Student: The target is a bacterial thioesterase, and the binder is a nanobody.

Target sequence: MKAELRPGLTFSWQYTVPPKATVPRLYDDIPGCPEMPDVLATGYMVGIMECACLQMLREHLDWPREQSLGTLVSFSHLAPTPPGMTVTVKGQLVEVDGRRLRFELSAWDGEDKISEGVHERHLIDAGRFNEKVAAKAARQHKHA

Starting nanobody: EVQLVESGGGLVQAGGSLRLSCVASGIDISDHIMAWYRQPPGNERDWVATISDARISYADSVKGRFTVSRDNAKNTLYLQMNSLEPEDTATYYCWDLHSDIWGQGTLVTVSS

Structure prediction before any mutation:
């Protein structure tokens, strides 16, 4: 860890919504989704909220050897955002319990508050995690 | 102009209580993430508590003794401080995460 993670740390990150982030574009292979409104998808917004935490963590962790995994998301989606608008995510680390981190997050698109909620992440060693994933992938092969 | 103004600080004996207020003007804070911080004399600013729409978080050092709340009709954030200890002596600041605006602070002195 390059810098201490302690409750009370704050951060801000901006992200301009690309055309690919809308429901019809993001899920263009799922029936019905191409017909949906062309606004920021809730799933992509959750990813933007997560990535804001990752920007802060890159400055505090021994990146990329130390990583984190998202373990909980609980976010409202309060207003639509068309592509081309810039989302500002602001957050605060509110709990550190061993390797478990809890964040309070809020997001604004320049006109409206679009999200608020909590996110939890678990700190990991990337090498050890990748080995576990590879073992799981190997178990997918069935005996014929 | 957006301003946060703290009040309610003062001298109190250990074991006593104080209620701090933070009045916001120029913005509506009813749906903002708001926090209290404190700066003990000669030390760095420490986080105390955070309030959002449905959730409240406290630093371990104040949990069970301090309560944050807000009154949206008055556009005001509160900090109820009970069972005060000399270690709680600090200048207390309110902060709006959304606007990134700080108040000027209110001094709390806890005597033994």
């Amino acid at each position: 860890m390059k810098a201490e993670l302690r409750p009370g740390l704050t951060f801000s990150w901006q992200y301009t919504v690309p055309p690919k982030a809308t429901v019809p574009r993001l899920y263009d292979d799922i029936p019905g989704c191409p017909e949906m409104p062309d606004v920021l998808a809730t799933g992509y917004m959750v990813g933007i909220m997560e990535c804001a935490c990752l920007q802060m963590l890159r400055e505090h962790l021994d990146w990329p050897r130390e990583q984190s995994l998202g373990t909980l998301v609980s976010f409202s989606h309060l207003a639509p955002t068309p592509p081309g608008m810039t989302v500002t995510v602001k957050g605060q680390l509110v709990e550190v319990d061993g390797r478990r981190l809890r964040f309070e997050l809020s997001a604004w698109d320049g006109e409206d508050k679009i999200s608020e909620g909590v996110h939890e992440r678990h700190l990991i060693d990337a090498g050890r995690f990748n080995e576990k994933v590879a073992a799981k992938a190997a178990r997918q092969h069935k005996h014929a | 102009e957006v301003q946060l103004v703290e009040s309610g600080g003062g001298l109190v004996q250990a074991g006593g209580s104080l209620r701090l207020s933070c009045v916001a003007s120029g913005i509506d804070i009813s749906d903002h993430i708001m926090a209290w911080y404190r700066q003990p004399p000669g030390n760095e600013r420490d986080w105390v508590a955070t309030i959002s729409d449905a959730r409240i978080s406290y630093a371990d050092s104040v949990k069970g003794r301090f309560t944050v709340s807000r009154d949206n009709a008055k556009n005001t954030l509160y900090l109820q401080m009970n069972s005060l200890e000399p270690e709680d002596t600090a200048t207390y600041y309110c902060w709006d995460l959304h606007s990134d605006i700080w108040g000027q602070g209110t001094l709390v002195t806890v005597s033994s």

Where on the target does it sit?

Tutor: The site consists mostly of strands, with some loop residues. It includes the target's charged K90, R102, E104, K113 and E116, polar Q92 and S106, and hydrophobic V94, W108 and V118. Numbering runs sequentially along each chain, with no antibody scheme. All structures and binding effects here are model predictions, and experiments might show something different.

Student: What does the nanobody mutation R55F, in CDR2, do?

Tutor: It scores below the starting design. R55 forms a salt bridge with the target's E104 and rests against V118, though it lies near the like-charged R102. With phenylalanine, the binder's placement is uncertain. Losing the salt bridge is a plausible cause.

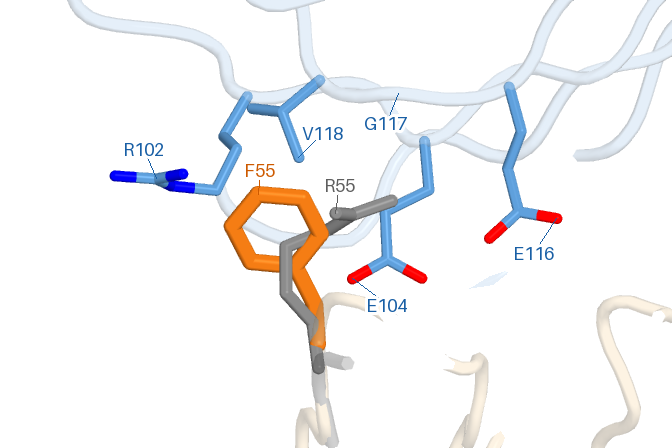
R55F near target residues R102, E104, E116 and V118, with the old side chain gray, the new one orange and the target's residues blue. Each close-up shows one of several predicted models, with close polar atoms joined by dashes; the description keeps to bonds found in a majority of the models.

Student: And S52D, in the same loop?

Tutor: The predicted effect is strongly negative. S52 only grazes the target's E104 and E116, and the variant has no reliable bound arrangement. An aspartate is probably repelled by those two glutamates.

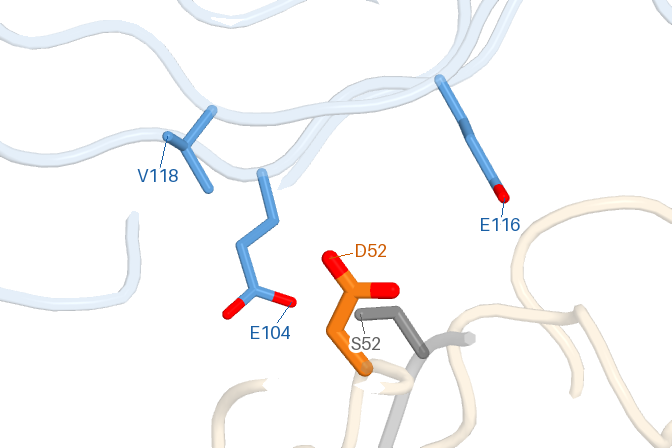
S52D with target residues E104, E116 and V118.

Student: What about S99N, in CDR3?

Tutor: It scores far below the starting design. S99 makes only marginal contact with the target's K90, and the asparagine variant cannot be placed with confidence. So light a contact doesn't explain so large a drop.

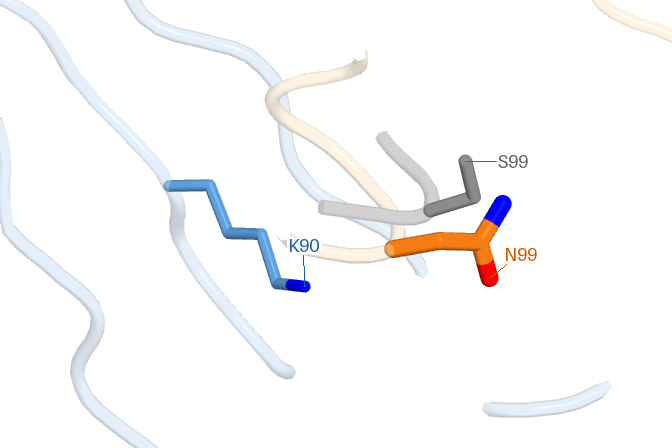
S99N beside the target's K90.

Student: How does S99D fare?

Tutor: It is predicted to be very harmful too. Aspartate could in principle pair with the target's K90, but no dependable complex emerges. Both replacements are larger than serine, so space or loop shape may matter more here than charge.

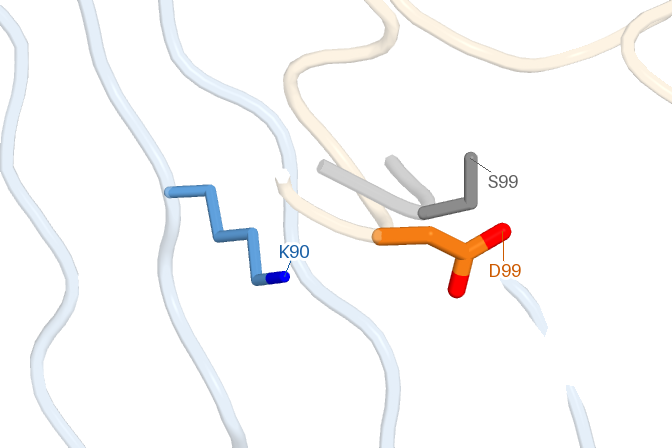
S99D beside the target's K90.

Student: And L97H, also in CDR3?

Tutor: That variant scores far below the starting design. L97 lies against the target's K90 and G91, while histidine leaves the binding geometry unresolved. A polar ring may be a poor substitute for leucine's nonpolar packing.

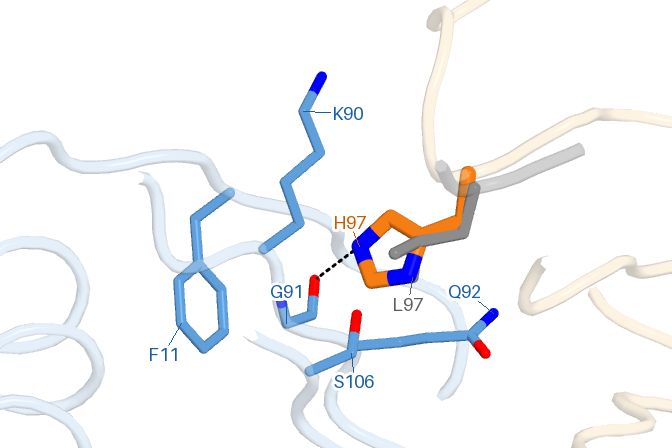
L97H with target residues K90, G91, Q92 and S106.

Student: What happens with D53S, in CDR2?

Tutor: The predicted effect is positive, and this becomes the best design so far. D53 has a salt bridge with the target's K113, but its backbone hydrogen bond to E116 holds it near another negative charge. Serine keeps that backbone bond and adds a side-chain hydrogen bond to E116. The binder's W47 also gains contact with the target's Q92. Trading repulsion for a hydrogen bond seems to outweigh the lost salt bridge.

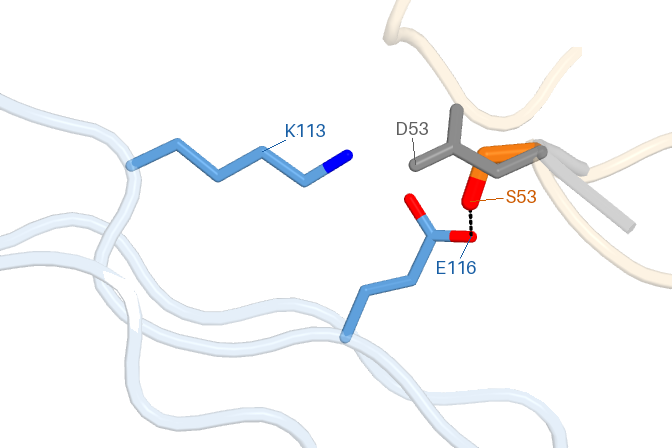
D53S with target residues K113 and E116.

Student: With D53S carried forward, what does A54R do next door?

Tutor: It is predicted to be harmless, scoring about level with the best design so far, and is not kept. Alanine and arginine both merely brush the target's E116, so the added charge finds no salt bridge. The binder's S52 loses a hydrogen bond to E116, at no evident net cost.

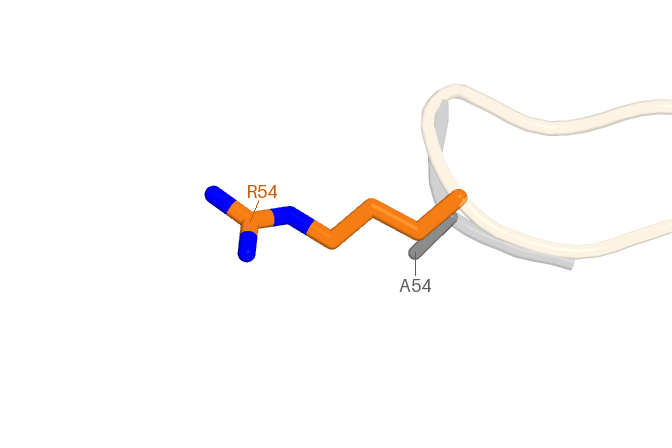
A54R, with no target residue close enough to be drawn.

Student: How about R55D?

Tutor: It scores far below the best design so far. Aspartate forms a salt bridge with the target's R102, but gives up arginine's contact with V118 and turns the attraction to E104 into repulsion. The binder's S52 switches its hydrogen bond from E116 to E104, and its W47 loses contact with Q92. Together with R55F, this suggests that the position needs a long, positive side chain.

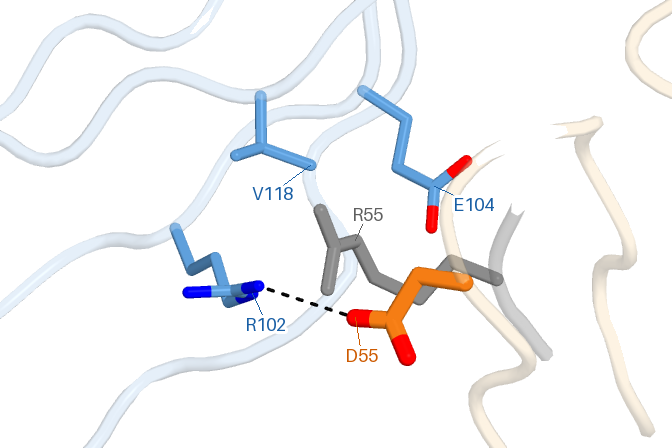
R55D with target residues R102, E104 and V118.

Student: And I56T, one step along CDR2?

Tutor: It is predicted to be helpful, and joins D53S in the best design so far. Neither side chain has a lasting contact with the target. The binder's D31 gains packing against the target's K113, but the contacts don't directly explain the improvement. An effect on loop shape is possible.

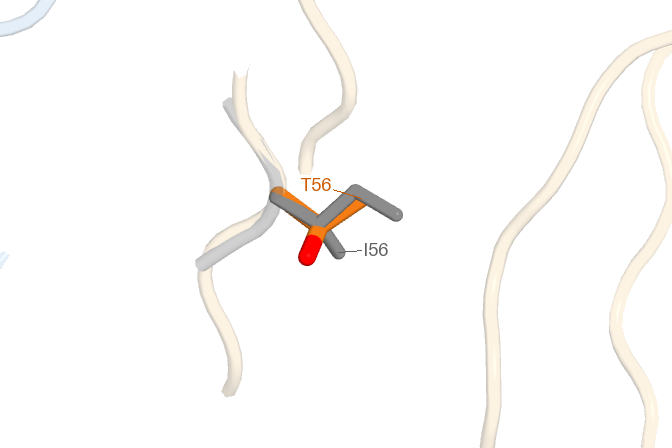
I56T, with no target residue near enough to show.

Student: What does S57Y do in that loop?

Tutor: The predicted effect is about neutral, so serine stays. S57 touches the target's V94. Tyrosine also reaches E95, R102 and E104, and hydrogen bonds to E104, as the binder's S52 now does too. However, the binder's W47 loses its packing with Q92 and V94, and its D31 loses packing with K113. The gains and losses appear to cancel.

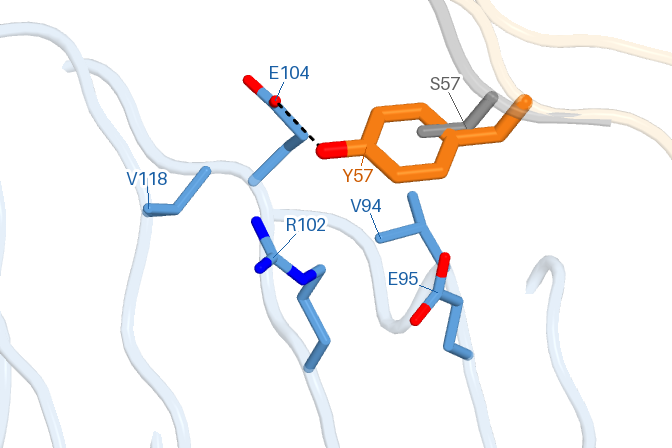
S57Y with target residues V94, E95, R102 and E104.

Student: What about I33Q, in CDR1?

Tutor: It is predicted to be very harmful. I33 nestles against the target's E104, L105, S106 and E116, whereas glutamine only skims the surface. The binder's R55 loses salt bridges to E104 and E116, and its D31 loses packing with K113, although its S57 gains a hydrogen bond to E104. The branched, nonpolar isoleucine probably helps seat the surrounding residues.

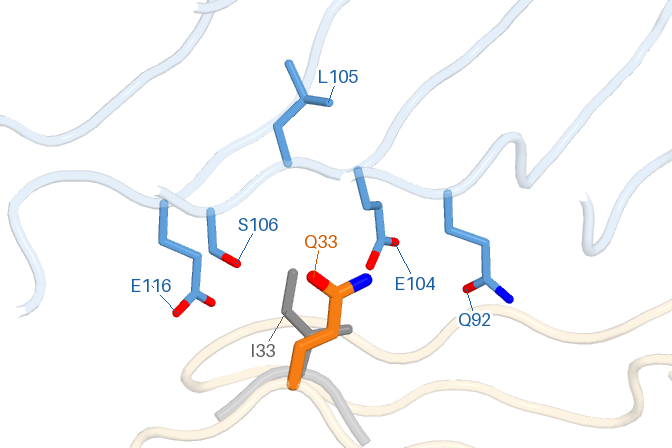
I33Q with target residues Q92, E104, L105, S106 and E116.

Student: Back in CDR2, how does S53W fare?

Tutor: It scores far below the best design so far. Tryptophan keeps the backbone bond to the target's E116, but replaces serine's side-chain hydrogen bond with packing. The binder also loses R55's salt bridge to E116 and D31's packing with K113. Given the aspartate result as well, a small, neutral hydrogen bond donor seems to suit this spot.

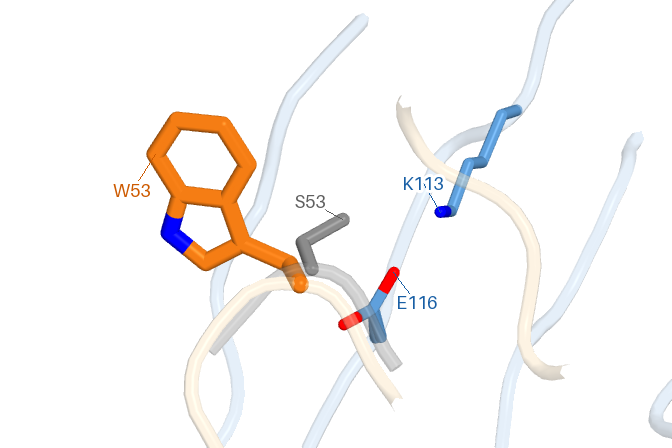
S53W with target residues K113 and E116.

Student: And S57L?

Tutor: The predicted effect is negative. Leucine keeps contact with the target's V94 and adds E104. In the framework, Y37 gains packing with the target's G8, and E44 a salt bridge with its R6. But in CDR1, I33 loses contact with E104 and L105, and D31 its packing with K113. As with tyrosine, extra bulk here seems to cost contacts elsewhere.

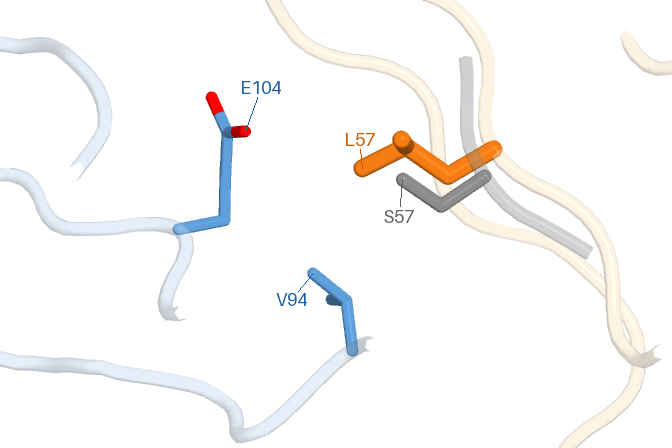
S57L with target residues V94 and E104.

Student: What does D100E do in CDR3?

Tutor: It scores above the best design so far and is carried forward. Aspartate hardly reaches the target's K90, while glutamate, one methylene longer, forms a salt bridge with it. The binder's W95 loses contact with the target's T10, but the extra reach apparently more than compensates.

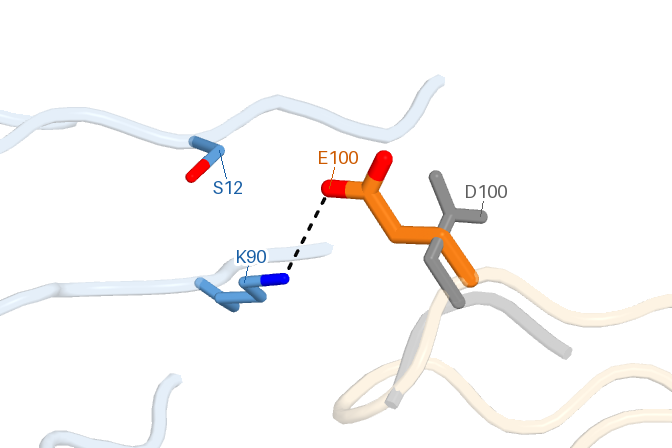
D100E with target residues S12 and K90.

Student: How about T50D, in CDR2?

Tutor: The predicted effect is strongly negative. T50 both hydrogen bonds to the target's Q92 and sits against it. With aspartate, the model has no trustworthy placement for the binder. The mutation may disrupt that fit and put a charge where water has little access.

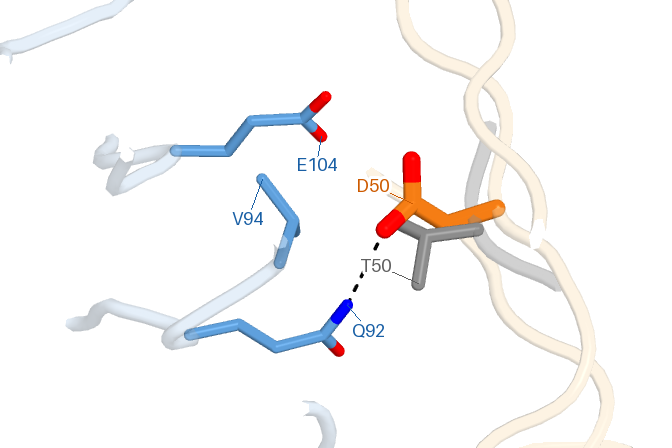
T50D with target residues Q92, V94 and E104.

Student: And S52E?

Tutor: It scores far below the best design so far. Where serine sits lightly, glutamate presses against the target's E116 and brings negative charge near both E104 and E116. It gains a salt bridge with K113, and the binder's R55 is no longer near the target's R102. Yet the binder's I33 loses its packing with E116, and S53 its backbone bond. As with S52D, repulsion from the acidic pair is the likely problem.

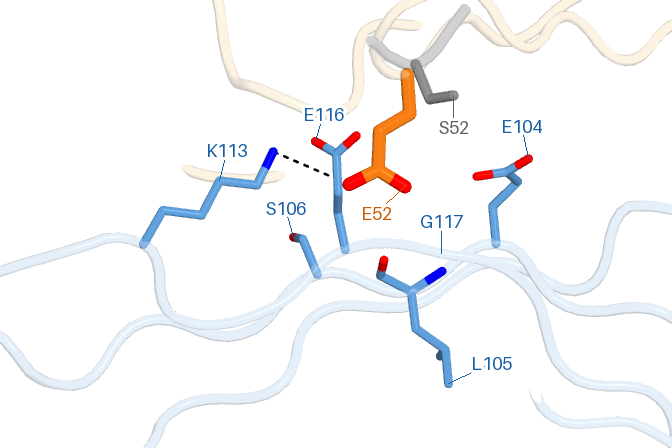
S52E with target residues E104, K113 and E116.

Student: What happens with L97Q, in CDR3?

Tutor: It is predicted to be harmful. Leucine contacts the target's T10, K90 and G91. Glutamine retains K90 and hydrogen bonds to the backbone and side chain of S106. Elsewhere, the binder's Y37, E44 and W95 gain contacts with G8, R6 and T10 respectively, while its T50 and S57 lose packing with Q92 and V94. With L97H, this suggests that nonpolar fit is worth more here than new hydrogen bonds.

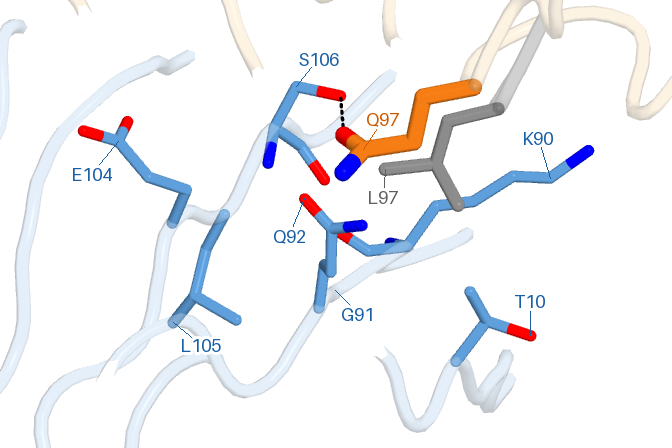
L97Q with target residues T10, K90, G91 and S106.

Student: Which design is best overall?

Tutor: The one carrying D53S, I56T and D100E. It scores far above the start, and its interface is predicted with confidence.

Final sequence: EVQLVESGGGLVQAGGSLRLSCVASGIDISDHIMAWYRQPPGNERDWVATISSARTSYADSVKGRFTVSRDNAKNTLYLQMNSLEPEDTATYYCWDLHSEIWGQGTLVTVSS

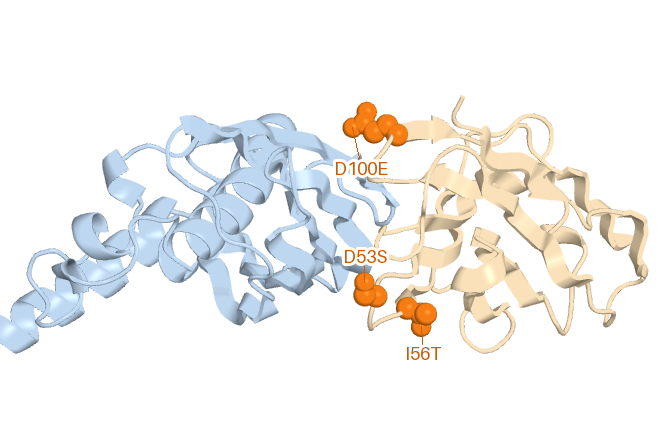
The final complex, with the target pale blue, the binder pale orange and the side chains changed by D53S, I56T and D100E as orange spheres.

Student: So what does this target want from a binder?

Tutor: Around the target's E104 and E116, the predictions favor small, neutral serines at binder positions 52 and 53, arginine at 55 for salt bridges, and nonpolar isoleucine at 33. Near the target's K90, they favor leucine at 97, serine at 99 and an acid long enough to reach from 100. Threonine is preferred at 50, against the target's Q92, and at 56, without a steady contact.

The modelled interface also rests on binder positions that no variant tests. Framework Y37 and W47 meet the target's G8 and Q92, D31 meets its K113, and H32 and H98 lie against its W108.

The predictions argue against acids at 50, 52, 53 or 55, polar replacements at 33 or 97, aromatic bulk at 53 or 55, and asparagine or aspartate at 99. Larger side chains at 54 or 57 bring no predicted gain, so a new contact always has to be weighed against those it displaces.